Substitutions in a minibinder against a bacterial DinB superfamily protein

Target, a DinB superfamily protein: MNTETLTQLFARDFETLESEIFAYSTEENLWIKEPGINNSAGNLGLHLAGNLAHFLGAILNNSGYIRDREFEFNGKVDRDELINRIRDSRKTVRETLDNLTPEDFSKTYPLQPFGFEMSTDYFLIHLYSHFSYHLGQINYHRRLLDK

Starting binder: QDFSNKPKTVIKTEEEFEELLKAVEENRASVLKDPDGKYLVLVKGKVYEISESQFKRVVLILMRQ

In silico complex, binder last:
């Protein structure tokens, strides 16, 4: 596993995420839920920040972060607070990846969120894919609903 | 959290499973394979036992949450 490549991809896509959140012309539109949409863009932003702060920061870097998954999907904050949480998570991701060794990637990831054992490198690739997936959802939410 | 000691509902029909899937899609589920090899879903404080094929369907949803 190449930590440099994963670090560059997360850094690029965190920048894109922040840009998407700032691009909302009306802050309240971040929180719109329409029929057929399970999560607003604001909640997806909270979720991405909490997800990575937990699985990377708390689990791999002993950050002490305590996840509130209920708040990720049901809470609401103003845009400045949302950006602050995203930026904190961005910093945590970079610090965590900087501290990983090649040997760390081949180790079993400490948790089984999907009910089966995974290597750390497999799960890190999943976390990036998951980030990119939700980033696409946020982009479409903005393009369709930020009116 | 260890759910192996909790009372559980065995999902017996596709209709029951489809209702469980709706709750999973609402981001309020977790999963585990217990030491006895049973496939369990926790939703809203309740434990459900499902088949292996049903578990694989749940996992695909969770991976995108």
């Amino acid at each position: 596993m190449n930590t440099e490549t994963l670090t560059q991809l997360f850094a690029r896509d965190f920048e894109t995420l922040e840009s998407e959140i700032f691009a909302y012309s009306t802050e309240e539109n971040l929180w719109i839920k329409e029929p057929g949409i399970n999560n607003s863009a604001g909640n997806l932003g909270l979720h991405l920040a909490g997800n990575l702060a937990h699985f990377l920061g708390a689990i791999l870097n002993n950050s002490g972060y305590i996840r509130d998954r209920e708040f990720e999907f049901n809470g609401k904050v103003d845009r400045d607070e949302l950006i602050n949480r995203i930026r904190d998570s961005r910093k945590t991701v970079r610090e965590t990846l900087d501290n990983l060794t090649p040997e760390d990637f081949s180790k079993t990831y400490p948790l089984q969120p999907f009910g089966f054992e995974m290597s750390t490198d497999y799960f890190l690739i999943h976390l990036y894919s998951h980030f990119s997936y939700h980033l696409g959802q946020i982009n479409y939410h903005r393009r369709l609903l930020d009116k | 959290q260890d759910f192996s000691n909790k009372p559980k509902t065995v999902i017996k029909t596709e209709e029951e499973f489809e209702e469980l899937l709706k709750a999973v899609e609402e981001n309020r589920a977790s999963v585990l394979k217990d030491p006895d090899g049973k496939y369990l879903v926790l939703v809203k404080g309740k434990v459900y036992e499902i088949s292996e094929s049903q578990f694989k369907r749940v996992v695909l949803i969770l991976m995108r949450q």

Every structure and binding effect described here is predicted by computation, not measured.

Design 1. The binder receives N27L, M63F and Q65R. Its loop residue Asn27 hydrogen-bonds to target Asn39 and Arg69 and rests against Phe73. Met63, in the second helix, lies against target Phe114, Phe116 and His126, while the backbone of terminal Gln65 bonds to target His47 and His130. The modelled interface deteriorates, and the starting binder remains the current lead. The variant cannot be placed reliably, so lost polar bonding, extra bulk and added charge all remain possible causes.

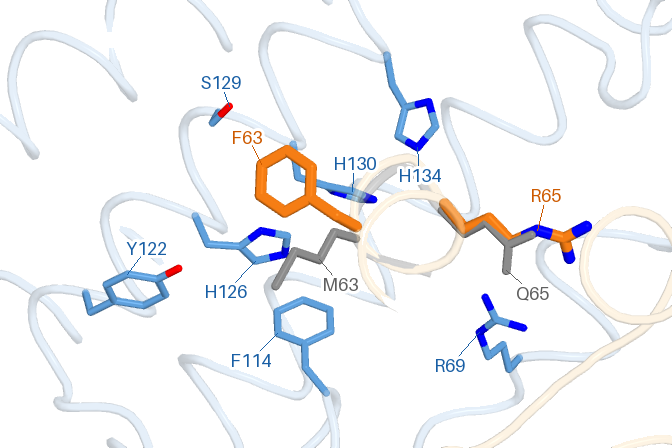
M63F and Q65R near target Arg69, Phe114, His126 and His130, with old side chains gray, new ones orange and target residues blue. Each close-up shows one of several predicted models, with close polar atoms joined by dashes; the text follows the consensus of the predictions, so the two can differ.

Design 2. R28P alters a binder loop, and L32M and K33R the second strand. Arg28 and Leu32 have no lasting hold on the target, and Lys33 only grazes target Gly115. Predicted affinity is higher, and this becomes the current lead, carrying all three substitutions forward. Pro28 now lies against target Phe73, and the Ala29 backbone and Gln65 gain hydrogen bonds to target Arg69, although Asn27 releases target Asn39 and Phe73. Met32 and Arg33 add no contacts. Proline may stiffen the loop while offering a nonpolar ring to the aromatic one, but its contribution is not isolated.

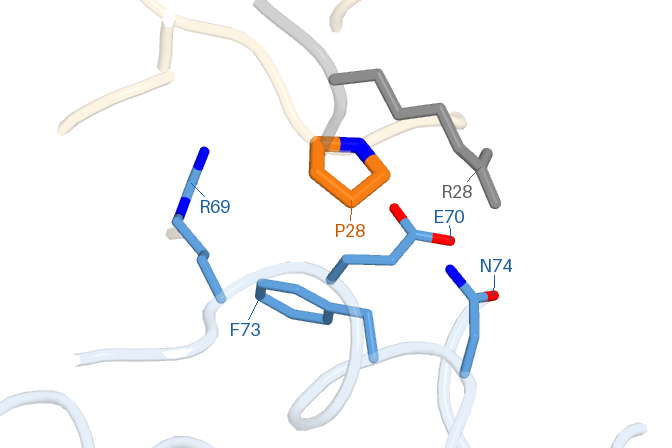
R28P beside target Arg69, Glu70, Phe73 and Asn74.

Design 3. R64M replaces a second-helix arginine that leans on target Tyr133 and bonds through its backbone to target His134. The design scores level with the current lead, which is retained. Met64 keeps the tyrosine contact without the hydrogen bond, suggesting that the positive charge is dispensable.

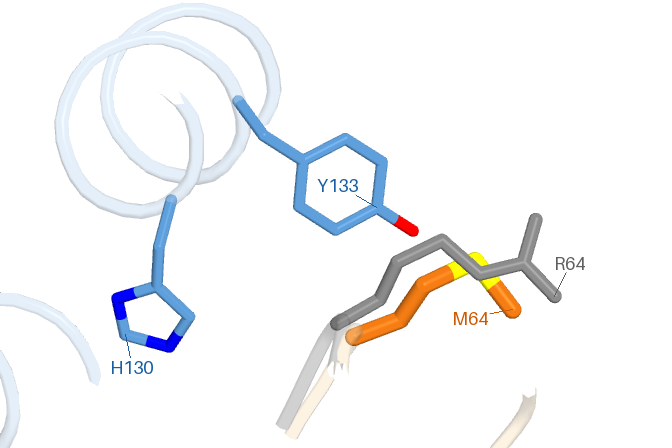
R64M with target His130 and Tyr133.

Design 4. In the binder's first helix, E26N changes a glutamate that just brushes target Asn38. Predicted affinity is essentially unchanged, and the substitution is not kept. Asn26 makes the same marginal contact, so charge probably matters little at this edge.

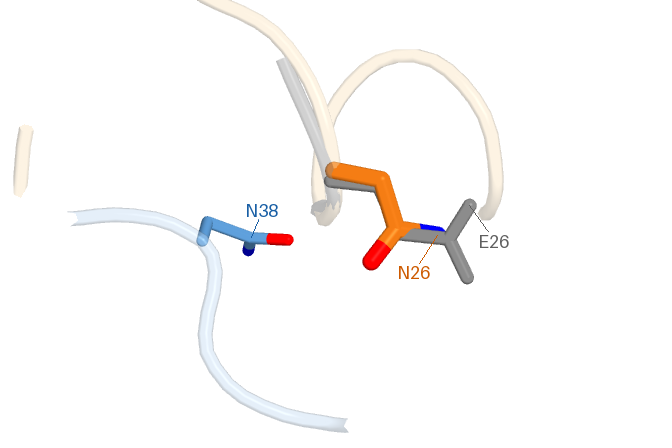
E26N next to target Asn38.

Design 5. F55E, V59K and M63Q all fall in the binder's second helix. Phe55 sits against target Gly115, Val59 against target Phe114, and Met63 against target Phe114, Phe116 and His126. The design scores far below the current lead, and no dependable bound arrangement emerges. Charged and polar groups are costly to strip of water, so they probably suit this largely aromatic surface poorly, though the three effects cannot be separated.

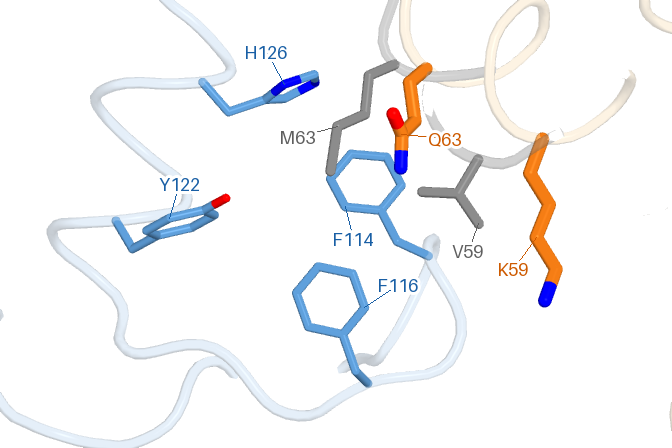
M63Q and V59K facing target Phe114, Phe116, Tyr122 and His126.

Design 6. E26V, V31A and Q65R are combined. Binder Glu26 skims target Asn38, and Val31, in the second strand, touches target Phe114. Gln65 bonds to target Arg69 and, through its backbone, to target His47, His130 and His134. Here the modelled interface deteriorates sharply. Ala31 and Arg33 form backbone bonds with target Gly115, but position 31 loses Phe114 and Val26 is out of contact. Arg65 keeps only the bonds to His47 and His130, while binder Glu25, Pro28 and Ala29 let go of target Asn38, Phe73 and Arg69, respectively. The binder seems to shift, and the new bonds apparently fail to compensate.

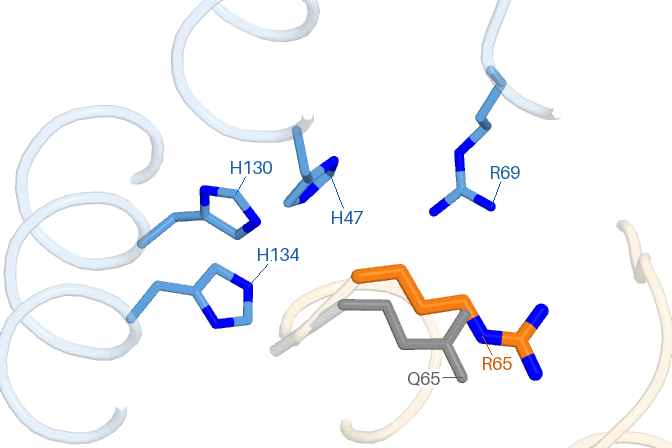
Q65R among target His47, Arg69, His130 and His134.

Design 7. The substitutions are Q1K, A29L and R64A. Binder Gln1 lightly touches target Arg69, to which the backbone of loop residue Ala29 bonds, and Arg64 engages target Tyr133 and His134. Predicted affinity stays about the same, and the current lead stands. Lys1 loses contact, Leu29 preserves the backbone bond, and Ala64 still meets Tyr133, though without the His134 bond. That contact therefore seems not to need a long side chain.

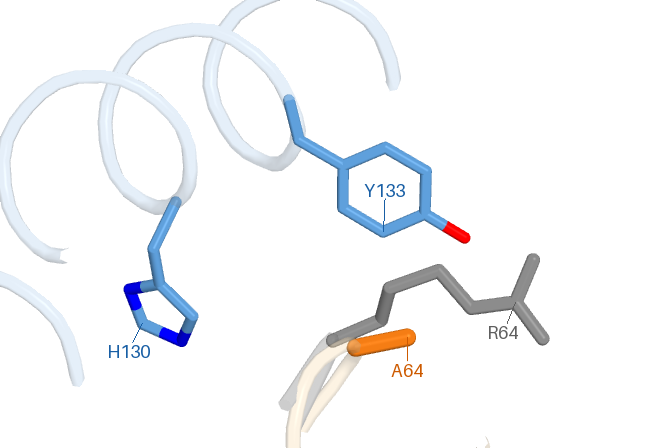
R64A with target His130 and Tyr133.

Design 8. E25D, P28S and V31H alter the binder's first helix, following loop and second strand. The Glu25 backbone bonds to target Asn38, Pro28 meets target Phe73, and Val31 meets target Phe114. Predicted affinity is much lower, and the model gives no trustworthy placement. Putting more polar residues opposite both phenylalanines is a plausible cause, although Asp25, a poorer helix former, could contribute.

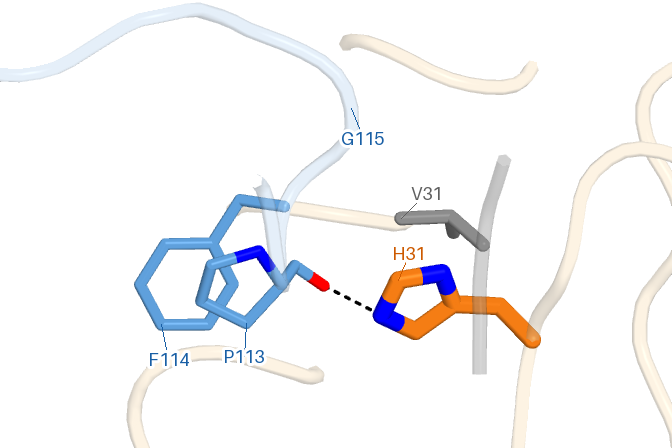
V31H beside target Pro113, Phe114 and Gly115.

Design 9. L62V shortens a second-helix side chain that rests on target Phe114. The modelled interface improves, and the design becomes the current lead. Val62 still touches Phe114, while Met63 loses target His126 and Gln65 its bond to target Arg69. The gain belongs to this one substitution, but the contacts do not explain it. Perhaps the smaller side chain lets the helix settle more comfortably against the ring.

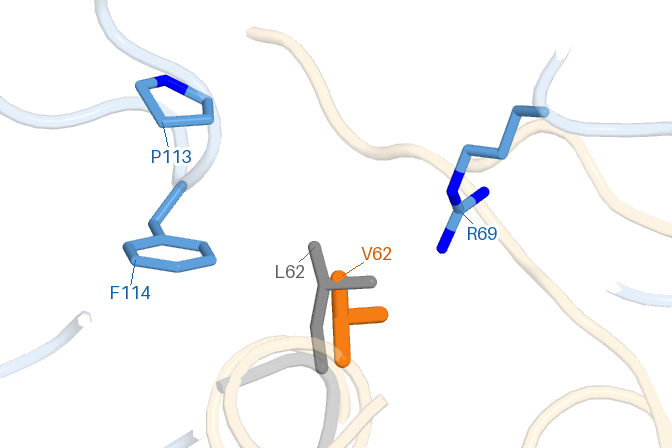
L62V with target Arg69, Pro113 and Phe114.

Design 10. I50V trims a binder loop residue that makes no persistent contact with the target. The design scores on a par with the current lead and is set aside. Val50 is equally uninvolved, as might be expected of a conservative change outside the interface.

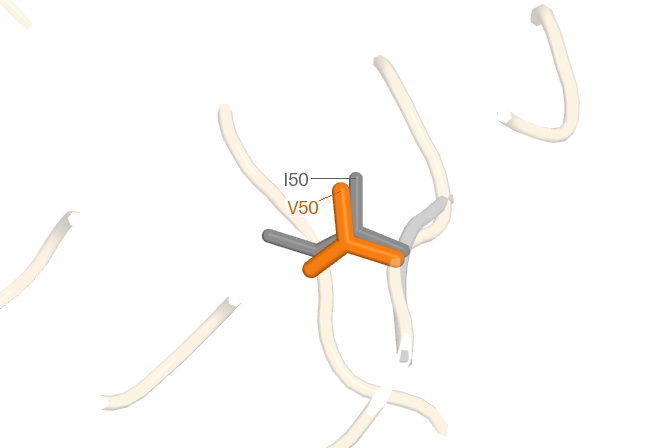
I50V, with no target residue near enough to be shown.

Design 11. R33H accompanies R64G and Q65Y. Binder Arg33 grazes target Gly115, Arg64 contacts target Tyr133 and His134, and the Gln65 backbone bonds to target His47, His130 and His134. The modelled interface deteriorates greatly, leaving the binder's position uncertain. Glycine may loosen the end of the helix and tyrosine may crowd the histidines, but neither is tested alone.

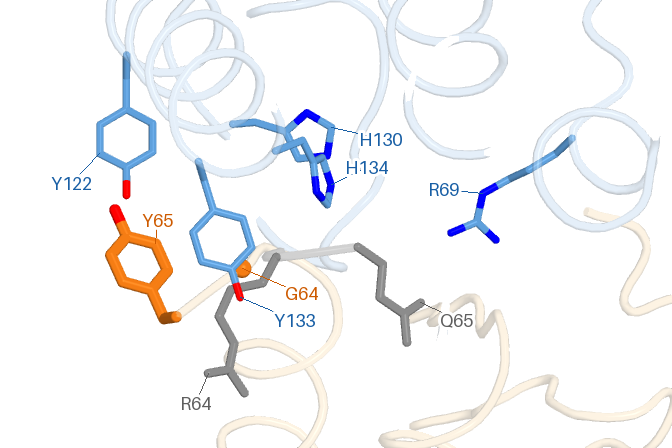
Q65Y and R64G, laid onto the earlier design's pose, near target Arg69, His130, Tyr133 and His134.

Design 12. E25R, F55G and R64K act on both binder helices. Glu25 bonds through its backbone to target Asn38, Phe55 covers target Gly115, and Arg64 meets target Tyr133 and His134. The result scores below the current lead. Arg25 and Lys64 reproduce the old contacts, whereas Gly55 no longer reaches the target. Removal of the ring, perhaps together with a less stable helix, is the likeliest explanation.

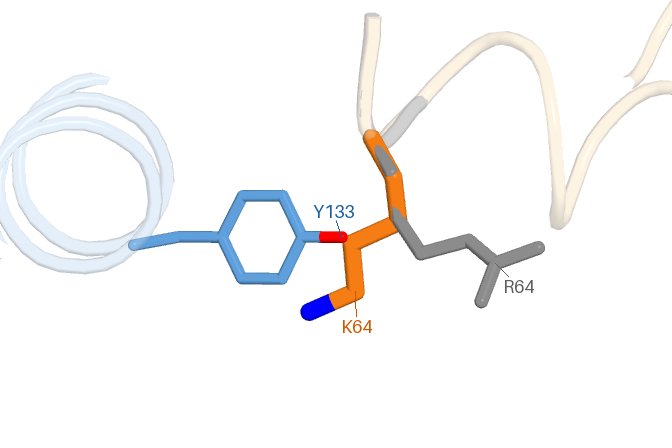
R64K against target Tyr133.

Design 13. F55L alone changes the binder phenylalanine lying over target Gly115. Predicted affinity is lower, so Phe55 stays. Leu55 loses Gly115 and only brushes target Phe114, although Met63 regains target His126. Glycine leaves its backbone exposed, and a flat ring probably covers it better than a branched side chain does. Hydrophobicity alone appears insufficient here.

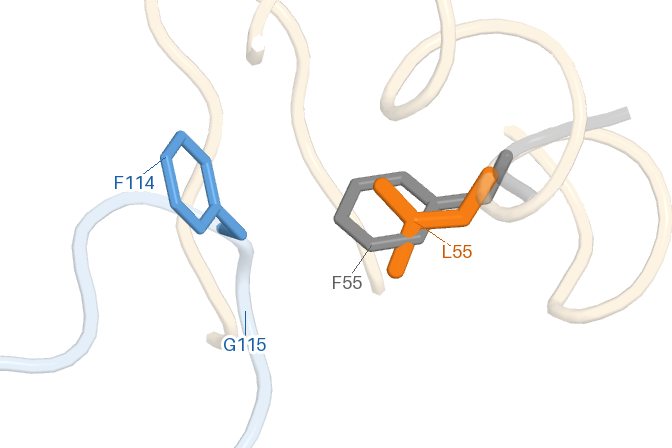
F55L near target Phe114 and Gly115.

Design 14. D2N, S30E and I50V are made together. Binder loop residues Asp2 and Ile50 stand clear of the target, and Ser30, in the second strand, skims target Arg69. The modelled interface is about as good as before, and nothing is carried forward. Asn2 and Val50 remain uninvolved. Glu30 also only skims Arg69, so the opposite charges apparently form no useful salt bridge.

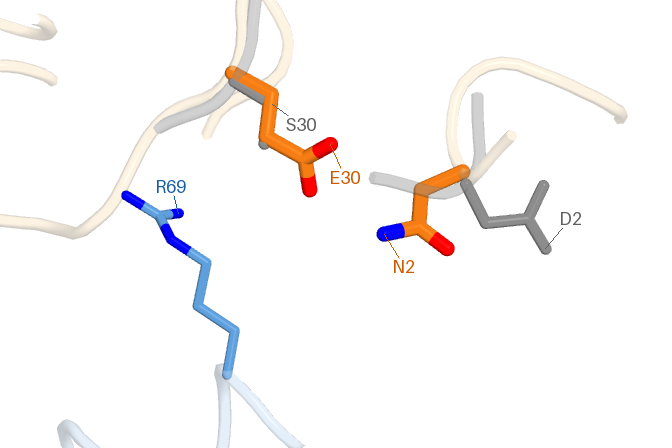
S30E and D2N, with target Arg69.

Design 15. P28R and V62L restore starting residues, alongside S51N. Binder Pro28 touches target Phe73, Val62 touches target Phe114, and loop residue Ser51 is out of contact. Predicted affinity is far lower. Arg28 lies against Phe73 and target Arg69, bringing positive charges close together. Leu62 keeps Phe114, Asn51 stays clear, and Met63 regains target His126. Binder Ala29, Phe55 and Gln65 lose target Arg69, Gly115 and His134, respectively. Charge repulsion probably adds to the cost of giving up Val62, which design 9 favored on its own.

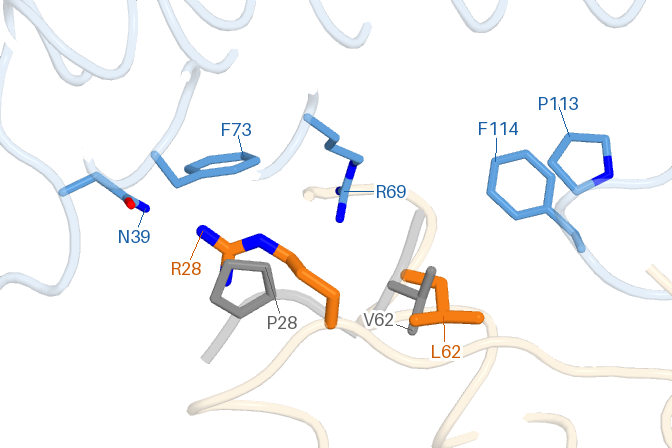
P28R and V62L with target Asn39, Arg69, Phe73 and Phe114.

Design 16. N5H changes a loop residue near the binder's amino terminus that has no regular contact with the target. The design scores much the same as the current lead, which stays. His5 likewise finds no partner. Binder Arg33 settles more firmly against target Gly115, without evident benefit.

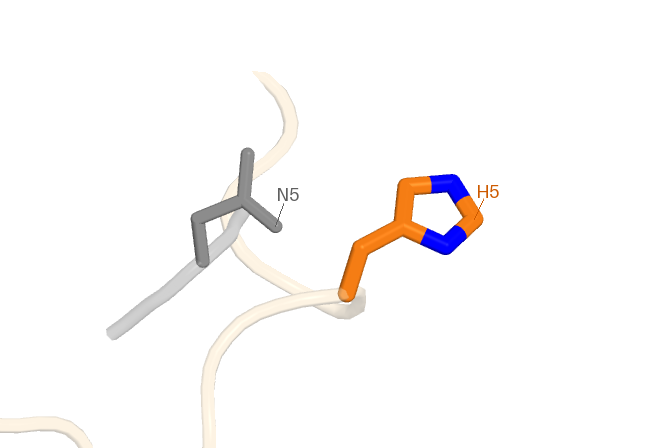
N5H, with the old binder laid onto the new pose and no target residue close enough to draw.

Design 17. K6E reverses the charge of a binder loop residue that does not engage the target. Predicted affinity hardly moves, and Lys6 is retained. Glu6 also stays out of the interface, which likely explains the indifference to charge.

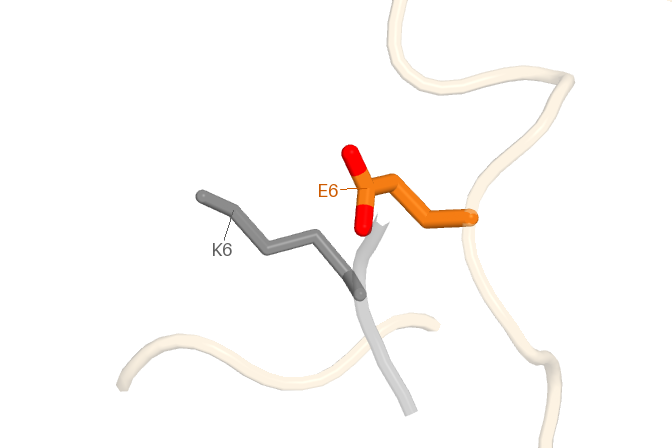
K6E, with the old binder laid onto the new pose and no target residue within drawing range.

Design 18. E25V, R64Q and Q65R are introduced. The binder's Glu25 backbone bonds to target Asn38, Arg64 contacts target Tyr133 and His134, and the Gln65 backbone bonds to target His47, His130 and His134. The design scores far below the current lead. Val25 and Gln64 preserve their predecessors' contacts, but Arg65 loses His134, as in design 6. Arginine may sit badly among the histidines and near target Arg69, although it is never tested alone, and valine could also weaken the first helix.

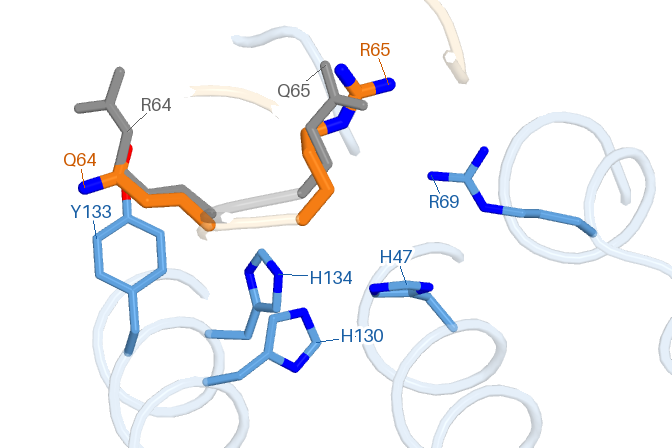
Q65R and R64Q among target His47, Arg69, His130, Tyr133 and His134.

The best binder overall is design 9, which carries R28P, L32M, K33R and L62V. Its predicted affinity is far higher than that of the starting binder, and its interface is modelled with confidence.

Final binder: QDFSNKPKTVIKTEEEFEELLKAVEENPASVMRDPDGKYLVLVKGKVYEISESQFKRVVLIVMRQ

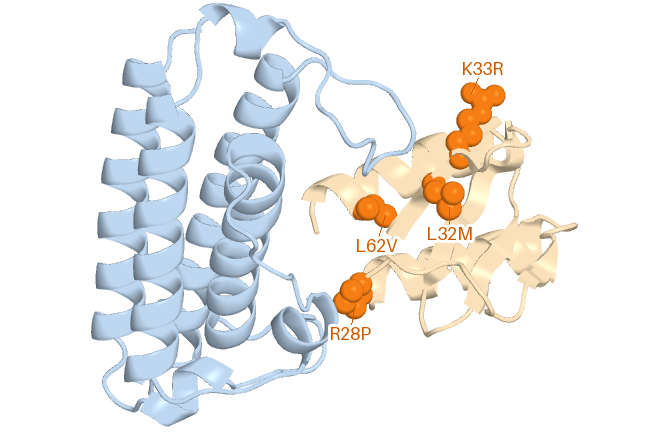
The whole final complex, with the target pale blue, the binder pale orange and the side chains that differ from the start as orange spheres.

Against this target, the predictions favor nonpolar side chains around the loop bearing target Phe114, Gly115 and Phe116. Binder Val31, Val62 and Met63 gather on Phe114, with Met63 also reaching Phe116, and Phe55 covers Gly115. The firmest preferences, each shown by a single substitution, are for valine over leucine at 62 and phenylalanine over leucine at 55. Combinations that bring polar or charged residues onto this face fare badly.

At target Phe73 and Arg69, the predictions favor designs with proline at binder position 28, flanked by backbone bonds from Ala29 to target Arg69 and from Glu25 to target Asn38. An arginine at 28, close to the target's own, appears best avoided.

At the target's histidines, the predictions favor keeping terminal Gln65, whose backbone bonds to His47, His130 and His134. Every design with arginine or tyrosine there scores below the lead it came from, though always with other substitutions present. Binder position 64 meets target Tyr133 and tolerates methionine or alanine as well as arginine. The changes tried at the peripheral positions 1, 2, 5, 6, 30 and 50 bring no predicted gain.